# Changing a minibinder at its interface with ClpS

The target is a bacterial adaptor protein ClpS core domain-containing protein.

Target sequence: MSQTTLEPQIQDTDTGGSRWMVVIFNNDHNSADEVVNVIMEATACDIQEAYIEMWEAHTFGKASVHFAGHDECESVAAIISQIGVKTEVSLEWPE

Starting minibinder sequence: PPRFPVSEDQYRYMAQLLREMIENSNLSEEEKRELYDLVEQFERAEDRDEKDRLSYIIMERLRQ

Structure prediction before any mutation:
Amino acid sequence: MSQTTLEPQIQDTDTGGSRWMVVIFNNDHNSADEVVNVIMEATACDIQEAYIEMWEAHTFGKASVHFAGHDECESVAAIISQIGVKTEVSLEWPE
Amino acid sequence: PPRFPVSEDQYRYMAQLLREMIENSNLSEEEKRELYDLVEQFERAEDRDEKDRLSYIIMERLRQ
């Protein structure tokens, strides 16, 4: 029973050593208010942060709105996608 | 390019947020003055495309 471990299952909320992010994408069918409200619902951030993130997407085409473990990011992305905003869950990597 | 529709109230709120971001930035006093002037132009612009262009410039500079 050395330090060898069983093949671990992929953990949904663990700290697995990687940091994931949720990216949202601009569109012309969701109002700024709808986007702000869904960001707040999905990420539990305050309205000021949600506005800045919405404005980044409005300005640059996309914005990172959340950084967490993989399964939490998938849950956040799922909530935001419900109103028709395109999302992406990806690793946050240096370079 | 498609953009989230933004109301006039939201543009006014964004001007306030831009000033706070400038105030809290690590930029020099001279750079901050230039950005505050751009925010004033953003507030006074009547054309939405001009407002969006100005906010792009301000946000780009804040990203360093």
């Amino acid at each position: 029973m050395s330090q060898t471990t069983l093949e671990p299952q992929i953990q949904d909320t663990d700290t697995g050593g990687s940091r994931w992010m949720v990216v949202i994408f601009n569109n012309d069918h969701n109002s700024a208010d709808e986007v702000v409200n869904v960001i707040m619902e999905a990420t539990a951030c305050d309205i000021q942060e949600a506005y800045i993130e919405m404005w980044e997407a409005h300005t640059f085409g996309k914005a990172s709105v959340h950084f967490a473990g993989h399964d939490e990011c998938e849950s956040v992305a799922a909530i935001i996608s419900q109103i028709g905003v395109k999302t992406e869950v990806s690793l946050e990597w240096p370079e | 390019p498609p953009r989230f529709p933004v109301s006039e109230d939201q543009y006014r709120y964004m001007a306030q947020l831009l000033r706070e971001m400038i105030e809290n930035s690590n930029l020099s006093e001279e750079e901050k003055r230039e950005l505050y002037d751009l925010v004033e132009q953003f507030e006074r612009a009547e054309d939405r495309d001009e407002k969006d262009r100005l906010s792009y410039i301000i946000m780009e500079r804040l990203r360093q």

All structures and shifts in binding described here are computed predictions, and none has been checked by experiment.

## Pro2Tyr and Leu17Val

Making Pro2Tyr and Leu17Val in the starting binder weakens the modelled interaction. In the binder's N-terminal loop, Tyr2 does what proline did, keeping a backbone hydrogen bond to target Asn26 and lying against Asn27 and Asp28. On helix 1, the shorter Val17 meets target Ile52 instead of Gln48. New contacts appear elsewhere, so the loss has no obvious source. The starting sequence remains the working design.

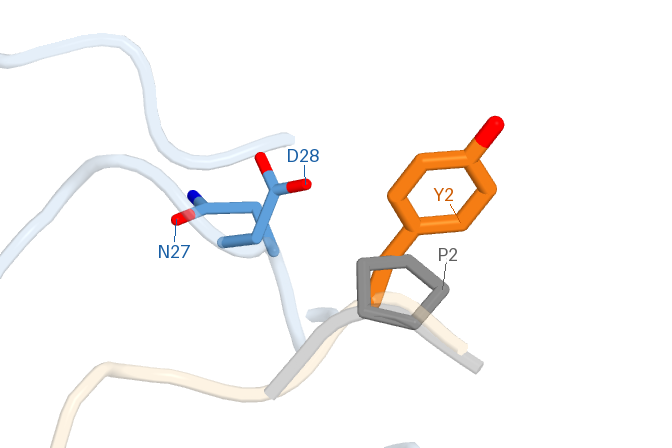
Pro2Tyr beside target Asn27 and Asp28, with the old side chain gray, the new one orange and target residues blue. Here and below, any dashes link polar atoms that lie close in one sampled model; the text goes by what most predictions agree on, which may be fewer bonds.

## Leu17Lys

With Leu17Lys alone, the modelled interaction also gets weaker. Like valine, lysine leaves target Gln48 for Ile52. Bringing a charged side chain toward that hydrophobic residue may carry a cost, and leucine stays.

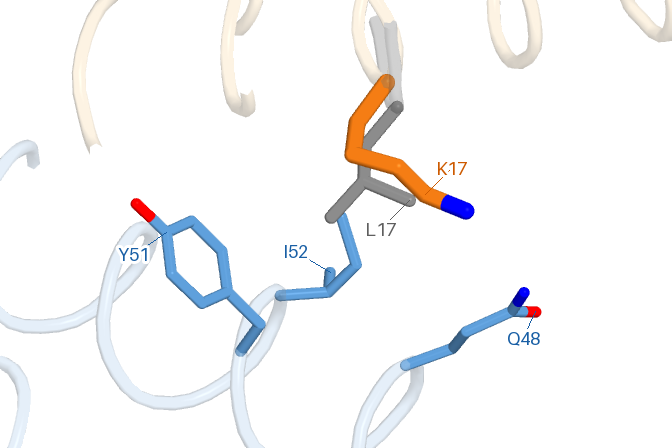
Leu17Lys with target Gln48, Tyr51 and Ile52.

## Arg3Lys and Pro5Ile

Together, Arg3Lys and Pro5Ile make the modelled interaction stronger. Lys3 gives up arginine's contact with target Asn26, stays against His58 and gains a main-chain hydrogen bond with Asn27. Ile5 lies along target His29 and Asn30 rather than Asp28, keeping the main-chain bond with Ala32 and adding one with Asn30.

Proline has no amide hydrogen to donate, so replacing it plausibly lets the binder's loop pair more fully with the target's, although neither change is tested alone. Both enter the working design.

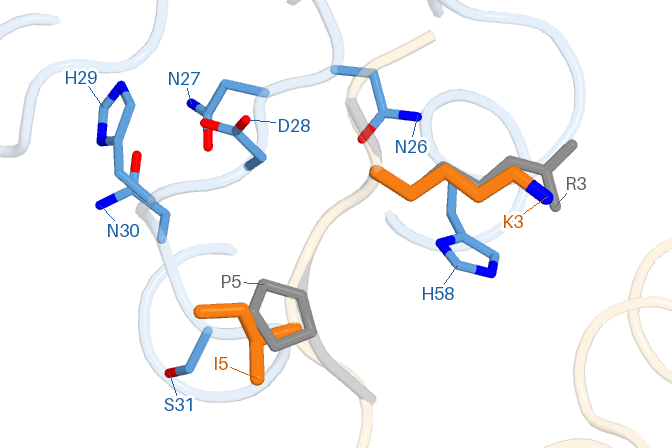
Pro5Ile and Arg3Lys with the target stretch from Asn26 to Ser31, and His58.

## Met21Arg and Met59Gln

The mutant carrying Met21Arg and Met59Gln has a weaker modelled interaction. On helix 1, Met21 rested on target Ile52, whereas arginine finds no steady partner. On helix 3, Met59 spanned target Trp55, Glu56 and Phe60; glutamine keeps Phe60 and hydrogen-bonds to Thr59 but loses the others. The new bond probably fails to repay the lost hydrophobic contact, and both methionines stay.

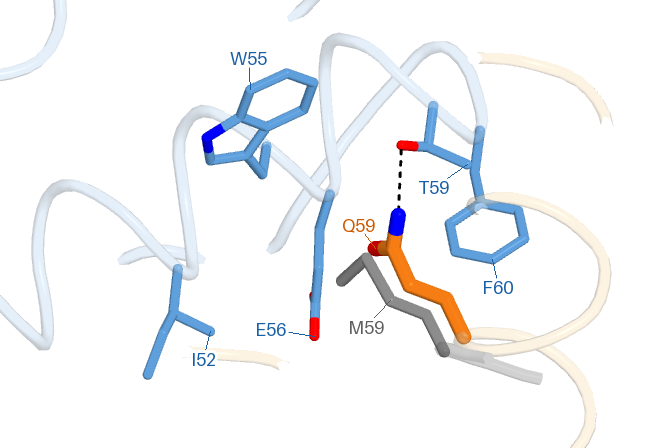
Met59Gln with target Ile52, Trp55, Glu56, Thr59 and Phe60.

## Phe42Met and Met59Phe

Pairing Phe42Met with Met59Phe weakens the modelled interaction. Phe42 reached target Trp55 from helix 2, which methionine fails to do. Phe59 touches target Ile52 and Phe60 but lets go of Trp55 and Glu56. Both changes withdraw contact from the same indole ring, suggesting that shape matters here as well as hydrophobicity.

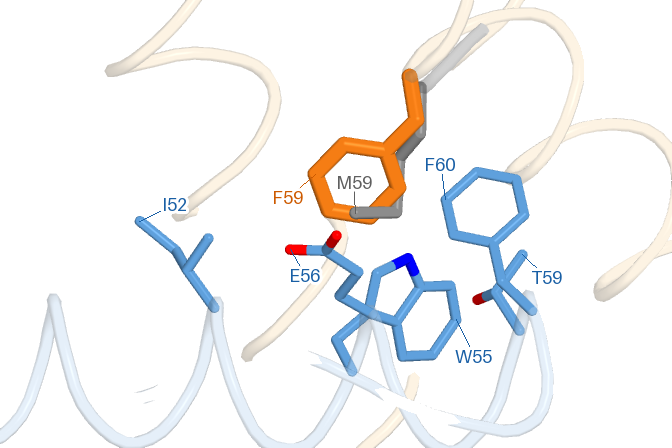
Met59Phe among target Ile52, Trp55, Glu56 and Phe60.

## Ile5Leu, Glu20Ala, Met21Gln and Glu60Trp

Ile5Leu, Glu20Ala, Met21Gln and Glu60Trp leave the modelled interaction about the same. Leu5 preserves the main-chain bonds with target Asn30 and Ala32, as expected if the backbone is what counts there. Gln21 still meets target Ile52, while Ala20 loses the hydrogen bond to Gln48 and Trp60 loses glutamate's contact with Phe60. These losses may be minor, or offset by gains such as a bond from binder Tyr11 to target His58. None of the changes is kept.

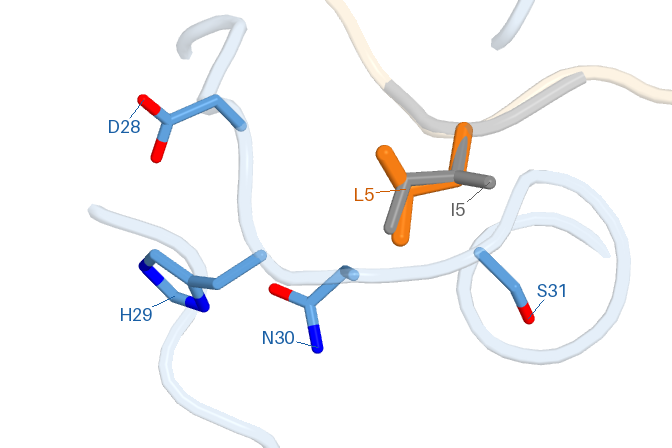
Ile5Leu alongside target Asp28, His29, Asn30 and Ser31.

## Leu17Arg and Ser55Pro

The modelled interaction becomes much weaker with Leu17Arg and Ser55Pro. Leu17 touches target Gln48 and Tyr51 in the working design, and arginine retains only Tyr51. Binder Pro55 still lies against target Trp55 but cannot make serine's hydrogen bond to it. Proline is also likely to strain helix 3, and neighbouring binder Tyr56 does lose target Thr59, though the arginine may share the blame.

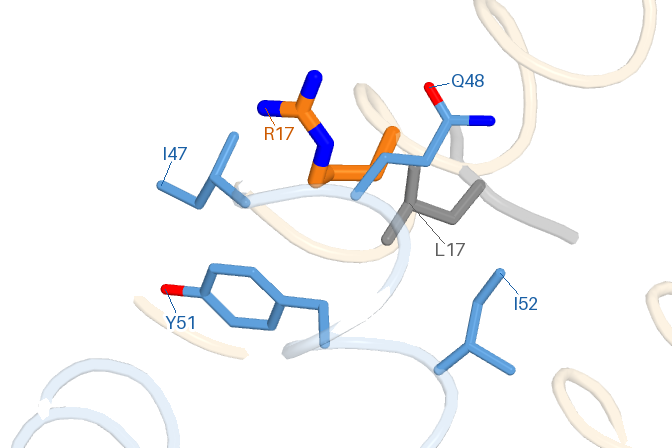
Leu17Arg with target Ile47, Gln48, Tyr51 and Ile52.

## Met59Tyr

On its own, Met59Tyr makes the modelled interaction much weaker. Where methionine nestled against target Trp55, Glu56 and Phe60, tyrosine only grazes Ile52 and Glu56. A flexible, nonpolar chain seems to fit by these aromatic residues in a way that neither a rigid ring nor polar glutamine can copy.

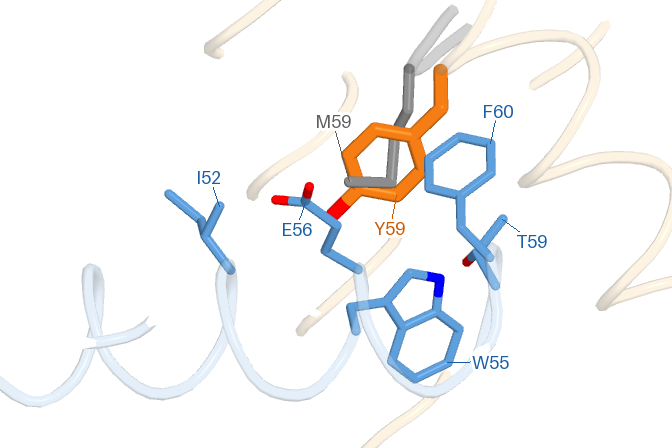
Met59Tyr with target Ile52, Trp55, Glu56 and Phe60.

## Gln10Asp

Gln10Asp, on helix 1, strengthens the modelled interaction. Glutamine hydrogen-bonded to target Asp33 and leaned on Tyr51. Aspartate stays against Tyr51 and now hydrogen-bonds to it, a carboxylate being a good acceptor for a phenolic hydroxyl. That gain apparently outweighs having the like charge of target Asp33 close by. Asp10 joins the working design.

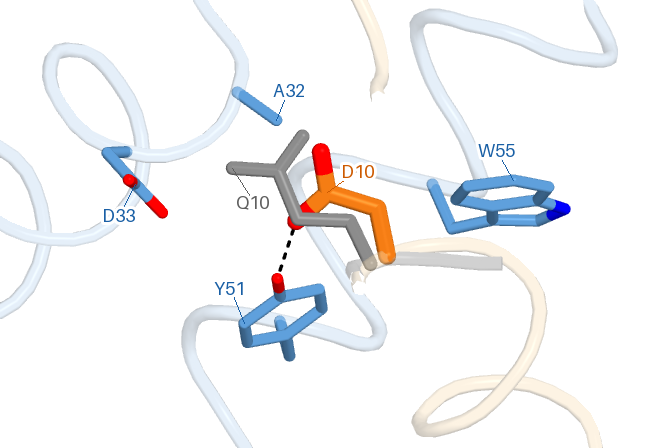
Gln10Asp with target Ala32, Asp33, Tyr51 and Trp55.

## Phe4Trp, Asp10Gln, Glu23Ala and Glu60Val

A weaker modelled interaction follows from Phe4Trp, Asp10Gln, Glu23Ala and Glu60Val. Binder Phe4 occupies a pocket formed by target Asn26, Asn27, Val35, Met54, Ala57 and His58. Tryptophan keeps these contacts, extends to Phe25, Asn30, Ala32 and Val85, and hydrogen-bonds to the Met54 backbone. Binder position 23 remains off the interface, and Val60 still touches target Phe60. The likeliest cause is Gln10, which undoes the previous gain by bonding to target Asp33 instead of Tyr51.

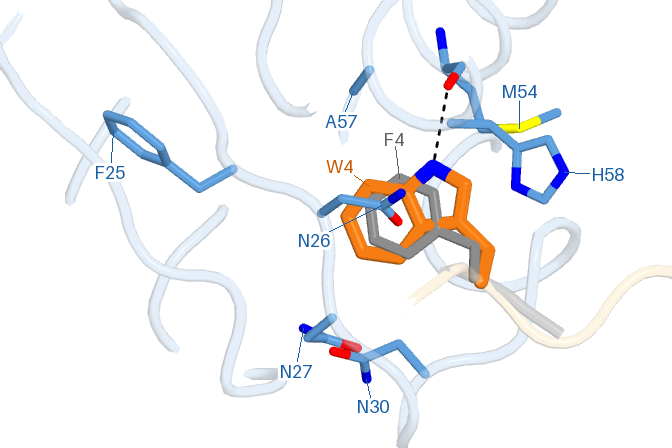
Phe4Trp among target Phe25, Asn26, Asn27, Met54 and His58.

## Phe4Trp and Ile57Lys

When Phe4Trp comes with Ile57Lys, the modelled interaction is essentially unchanged. Trp4 again reaches target Phe25 and Val85 and bonds to the Met54 backbone, while binder position 57 has no steady target contact before or after. The pocket seems to accept the larger ring without rewarding it, perhaps because other contacts slip, including that of binder Val6 with target His58. The working design stays as it is.

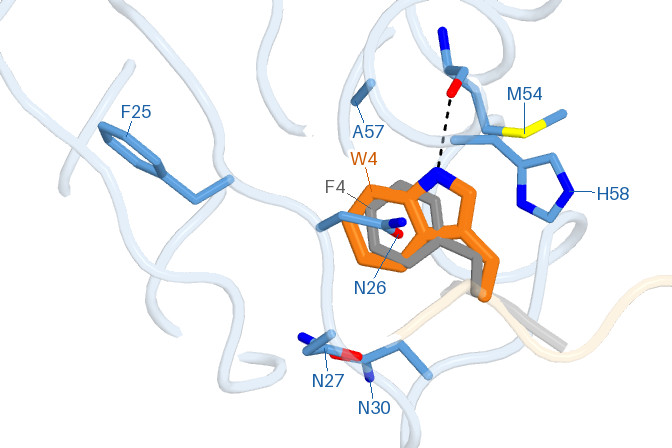
Phe4Trp with target Phe25, Asn30, Met54, Ala57 and His58.

## Phe4Trp, Asp10Ser, Met21Leu and Arg48Lys

The combination of Phe4Trp, Asp10Ser, Met21Leu and Arg48Lys holds the modelled interaction roughly level. Trp4 fills the pocket much as before, Leu21 takes over methionine's contact with target Ile52, and binder position 48 stays clear of the target. Ser10 hydrogen-bonds to both target Asp33 and Tyr51, which suggests that the bond to Tyr51 matters more than a negative charge. These changes are not carried forward.

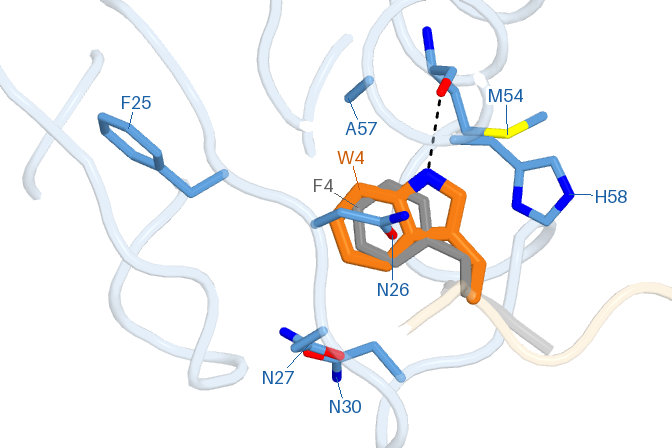
Phe4Trp beside target Asn26, Asn27, Asn30 and Met54.

## Lys3Tyr, Asp10Ser, Leu17Tyr and Ser55Ala

Lys3Tyr, Asp10Ser, Leu17Tyr and Ser55Ala weaken the modelled interaction sharply. The tyrosines keep their predecessors' target partners: Asn27 and His58 for Tyr3, Gln48 and Tyr51 for Tyr17. This time, however, Ser10 bonds only to target Asp33 and loses Tyr51 altogether, and binder Ala55 makes no steady contact with target Trp55. Loosening the hold on both aromatic residues could explain the drop, but the changes cannot be separated.

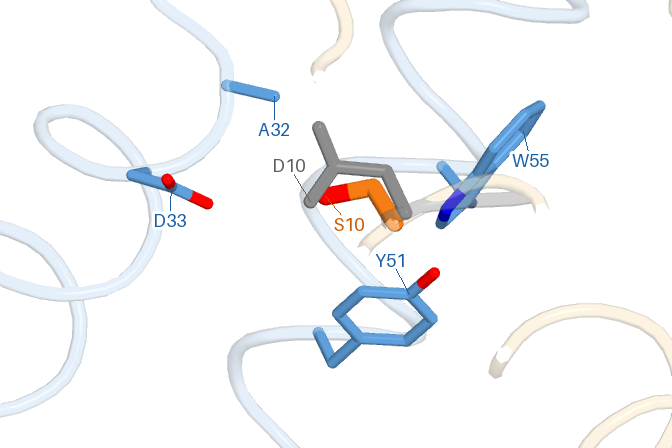
Asp10Ser with target Ala32, Asp33, Tyr51 and Trp55.

## Leu17Lys and Ser55Leu

With Leu17Lys and Ser55Leu, the modelled interaction hardly moves. Lys17 trades target Gln48 and Tyr51 for Ile52, and binder Leu55 replaces the hydrogen bond to target Trp55 with nonpolar contact. Since Leu17Lys alone was unfavorable in an earlier background, Leu55 may be compensating. Serine's bond looks dispensable when something else engages the indole, but neither change is adopted.

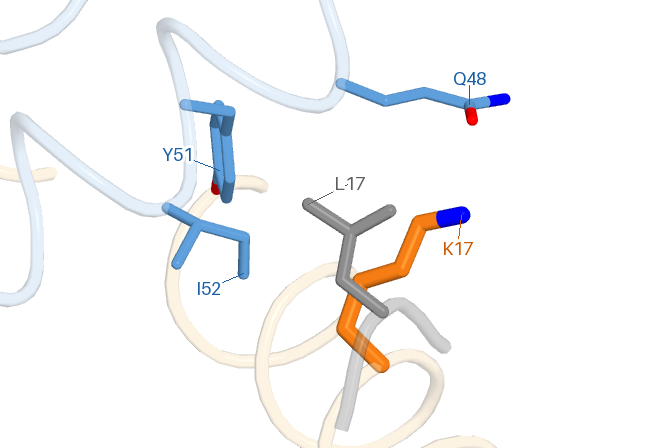
Leu17Lys beside target Gln48, Tyr51 and Ile52.

## Glu8Leu, Leu18Phe, Glu20Gln and Glu40Lys

The modelled interaction gets stronger with Glu8Leu, Leu18Phe, Glu20Gln and Glu40Lys. None of these positions, on helices 1 and 2, has a steady target contact in the working design, and afterwards only Phe18 brushes target Trp55. Elsewhere, binder Met59 gains target Thr59, and binder Asp52 loses its hydrogen bond to target His58.

The contacts do not really explain the gain. One possibility is that shedding glutamates eases repulsion from this acidic target. All four changes pass into the working design.

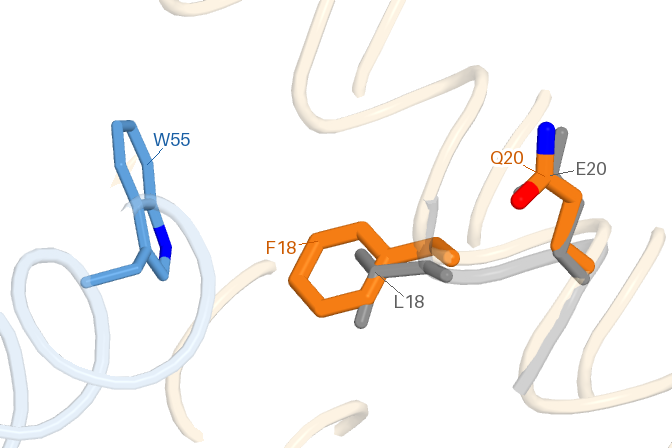
Glu20Gln and Leu18Phe, shown with target Trp55.

## Lys3Gln and Phe4Ser

Introducing Lys3Gln and Phe4Ser gives a weaker modelled interaction. Ser4 hydrogen-bonds to the backbone of target Asn27 but vacates the pocket the ring filled. Gln3 loses its main-chain bond with that residue and only skims the surface. Binder Pro2 and Ile5 also lose backbone bonds to target Asn26 and Asn30, respectively, as though the ring had been holding the loop in register.

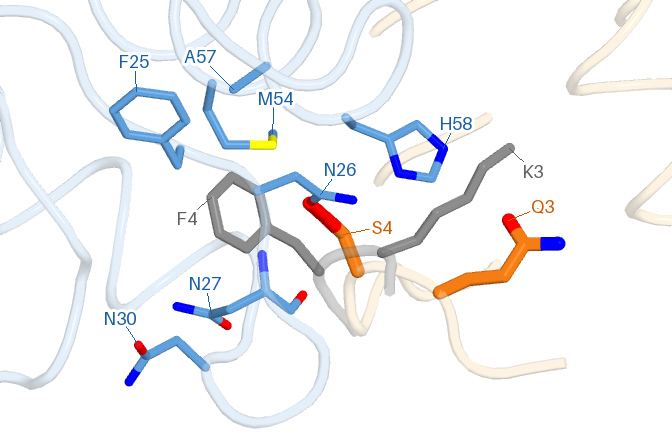
Phe4Ser and Lys3Gln with target Asn26, Asn27, Asn30, Met54 and His58.

## Phe4Ser, Val6Ile, Phe42Met and Glu60Asp

In the mutant with Phe4Ser, Val6Ile, Phe42Met and Glu60Asp, the modelled interaction again weakens. Ser4 has no lasting contact, and binder Pro2 comes away from the target loop. Ile6 keeps valine's contacts with target Trp55 and His58, but Met42 loses Trp55 and Asp60 only just reaches Phe60. The emptied pocket probably contributes, alongside these other losses.

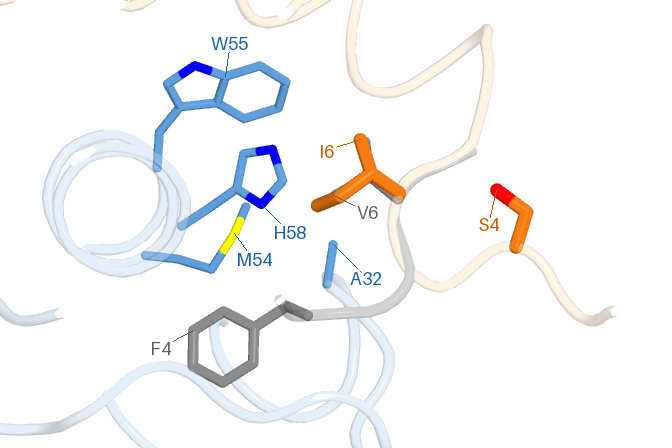
Phe4Ser and Val6Ile with target Ala32, Met54, Trp55 and His58, the old binder superposed on the new pose.

## Phe4His

Phe4His by itself weakens the modelled interaction. Histidine keeps the backbone bonds to target Asn26 and Asn27, adds side-chain bonds to both and still touches Val35. It no longer reaches Met54, Ala57 or His58 on the target helix. Extra polar bonds at the loop side of the pocket appear to be a poor substitute for a hydrophobic ring that spans it, so Phe4 stays.

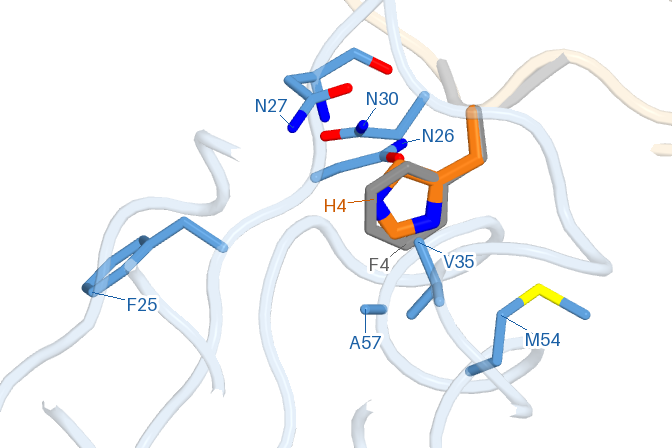
Phe4His among target Asn26, Asn27, Val35, Met54 and Ala57.

## Met14Phe and Ser55Asp

Met14Phe and Ser55Asp make no appreciable difference to the modelled interaction. On helix 1, Phe14 keeps methionine's contact with target Trp55 and adds Ile52. Binder Asp55 retains the hydrogen bond to target Trp55, adds another to Thr59 and lies against both. The cost of stripping water from a carboxylate may cancel these gains, and neither change is kept.

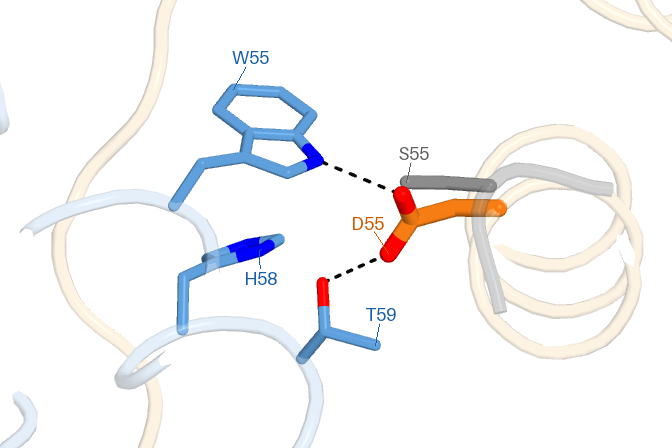
Ser55Asp with target Trp55, His58 and Thr59.

## The design with Arg3Lys, Pro5Ile, Glu8Leu, Gln10Asp, Leu18Phe, Glu20Gln and Glu40Lys

The best design overall carries these seven changes. Its modelled interaction is much stronger than that of the starting binder, and its interface is predicted with confidence.

Final sequence: PPKFIVSLDDYRYMAQLFRQMIENSNLSEEEKRELYDLVKQFERAEDRDEKDRLSYIIMERLRQ

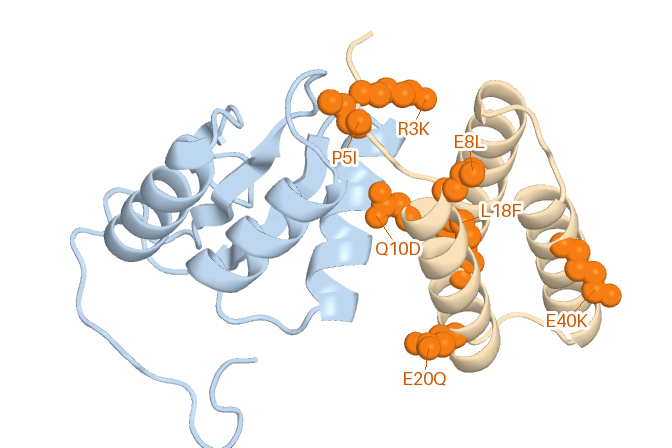
The final complex, with the target pale blue, the binder pale orange and side chains that differ from the start as orange spheres.

## What ClpS wants from a binder

The predictions favor an N-terminal loop that pairs its backbone with target Asn27, Asn30 and Ala32 and places a large hydrophobic ring in the pocket by Val35, Met54 and Ala57. At binder position 4, phenylalanine suffices and tryptophan seems tolerated, while histidine and the serine-bearing mutants fare worse. At position 5, isoleucine or leucine supplies the backbone donor that proline lacks.

On the target helix, they favor nonpolar cover for Trp55 and Phe60. Binder Val6, Tyr11, Met14 and Phe42 surround the tryptophan, and flexible Met59 bridges both rings; every mutant replacing Met59 or Phe42 has a weaker modelled interaction. Binder position 55 appears to accept serine, leucine or aspartate, whereas proline and alanine occur only in mutants predicted to be much weaker.

Near target Tyr51, the predictions favor a short hydrogen-bonding side chain at binder position 10, with aspartate best supported, and no mutant replacing Leu17 improves on it. Fewer acidic residues outside the interface may also help, though that is untested in isolation. The main thing to avoid is giving up well-fitted hydrophobic contact at positions 4 and 59, even in exchange for a new hydrogen bond.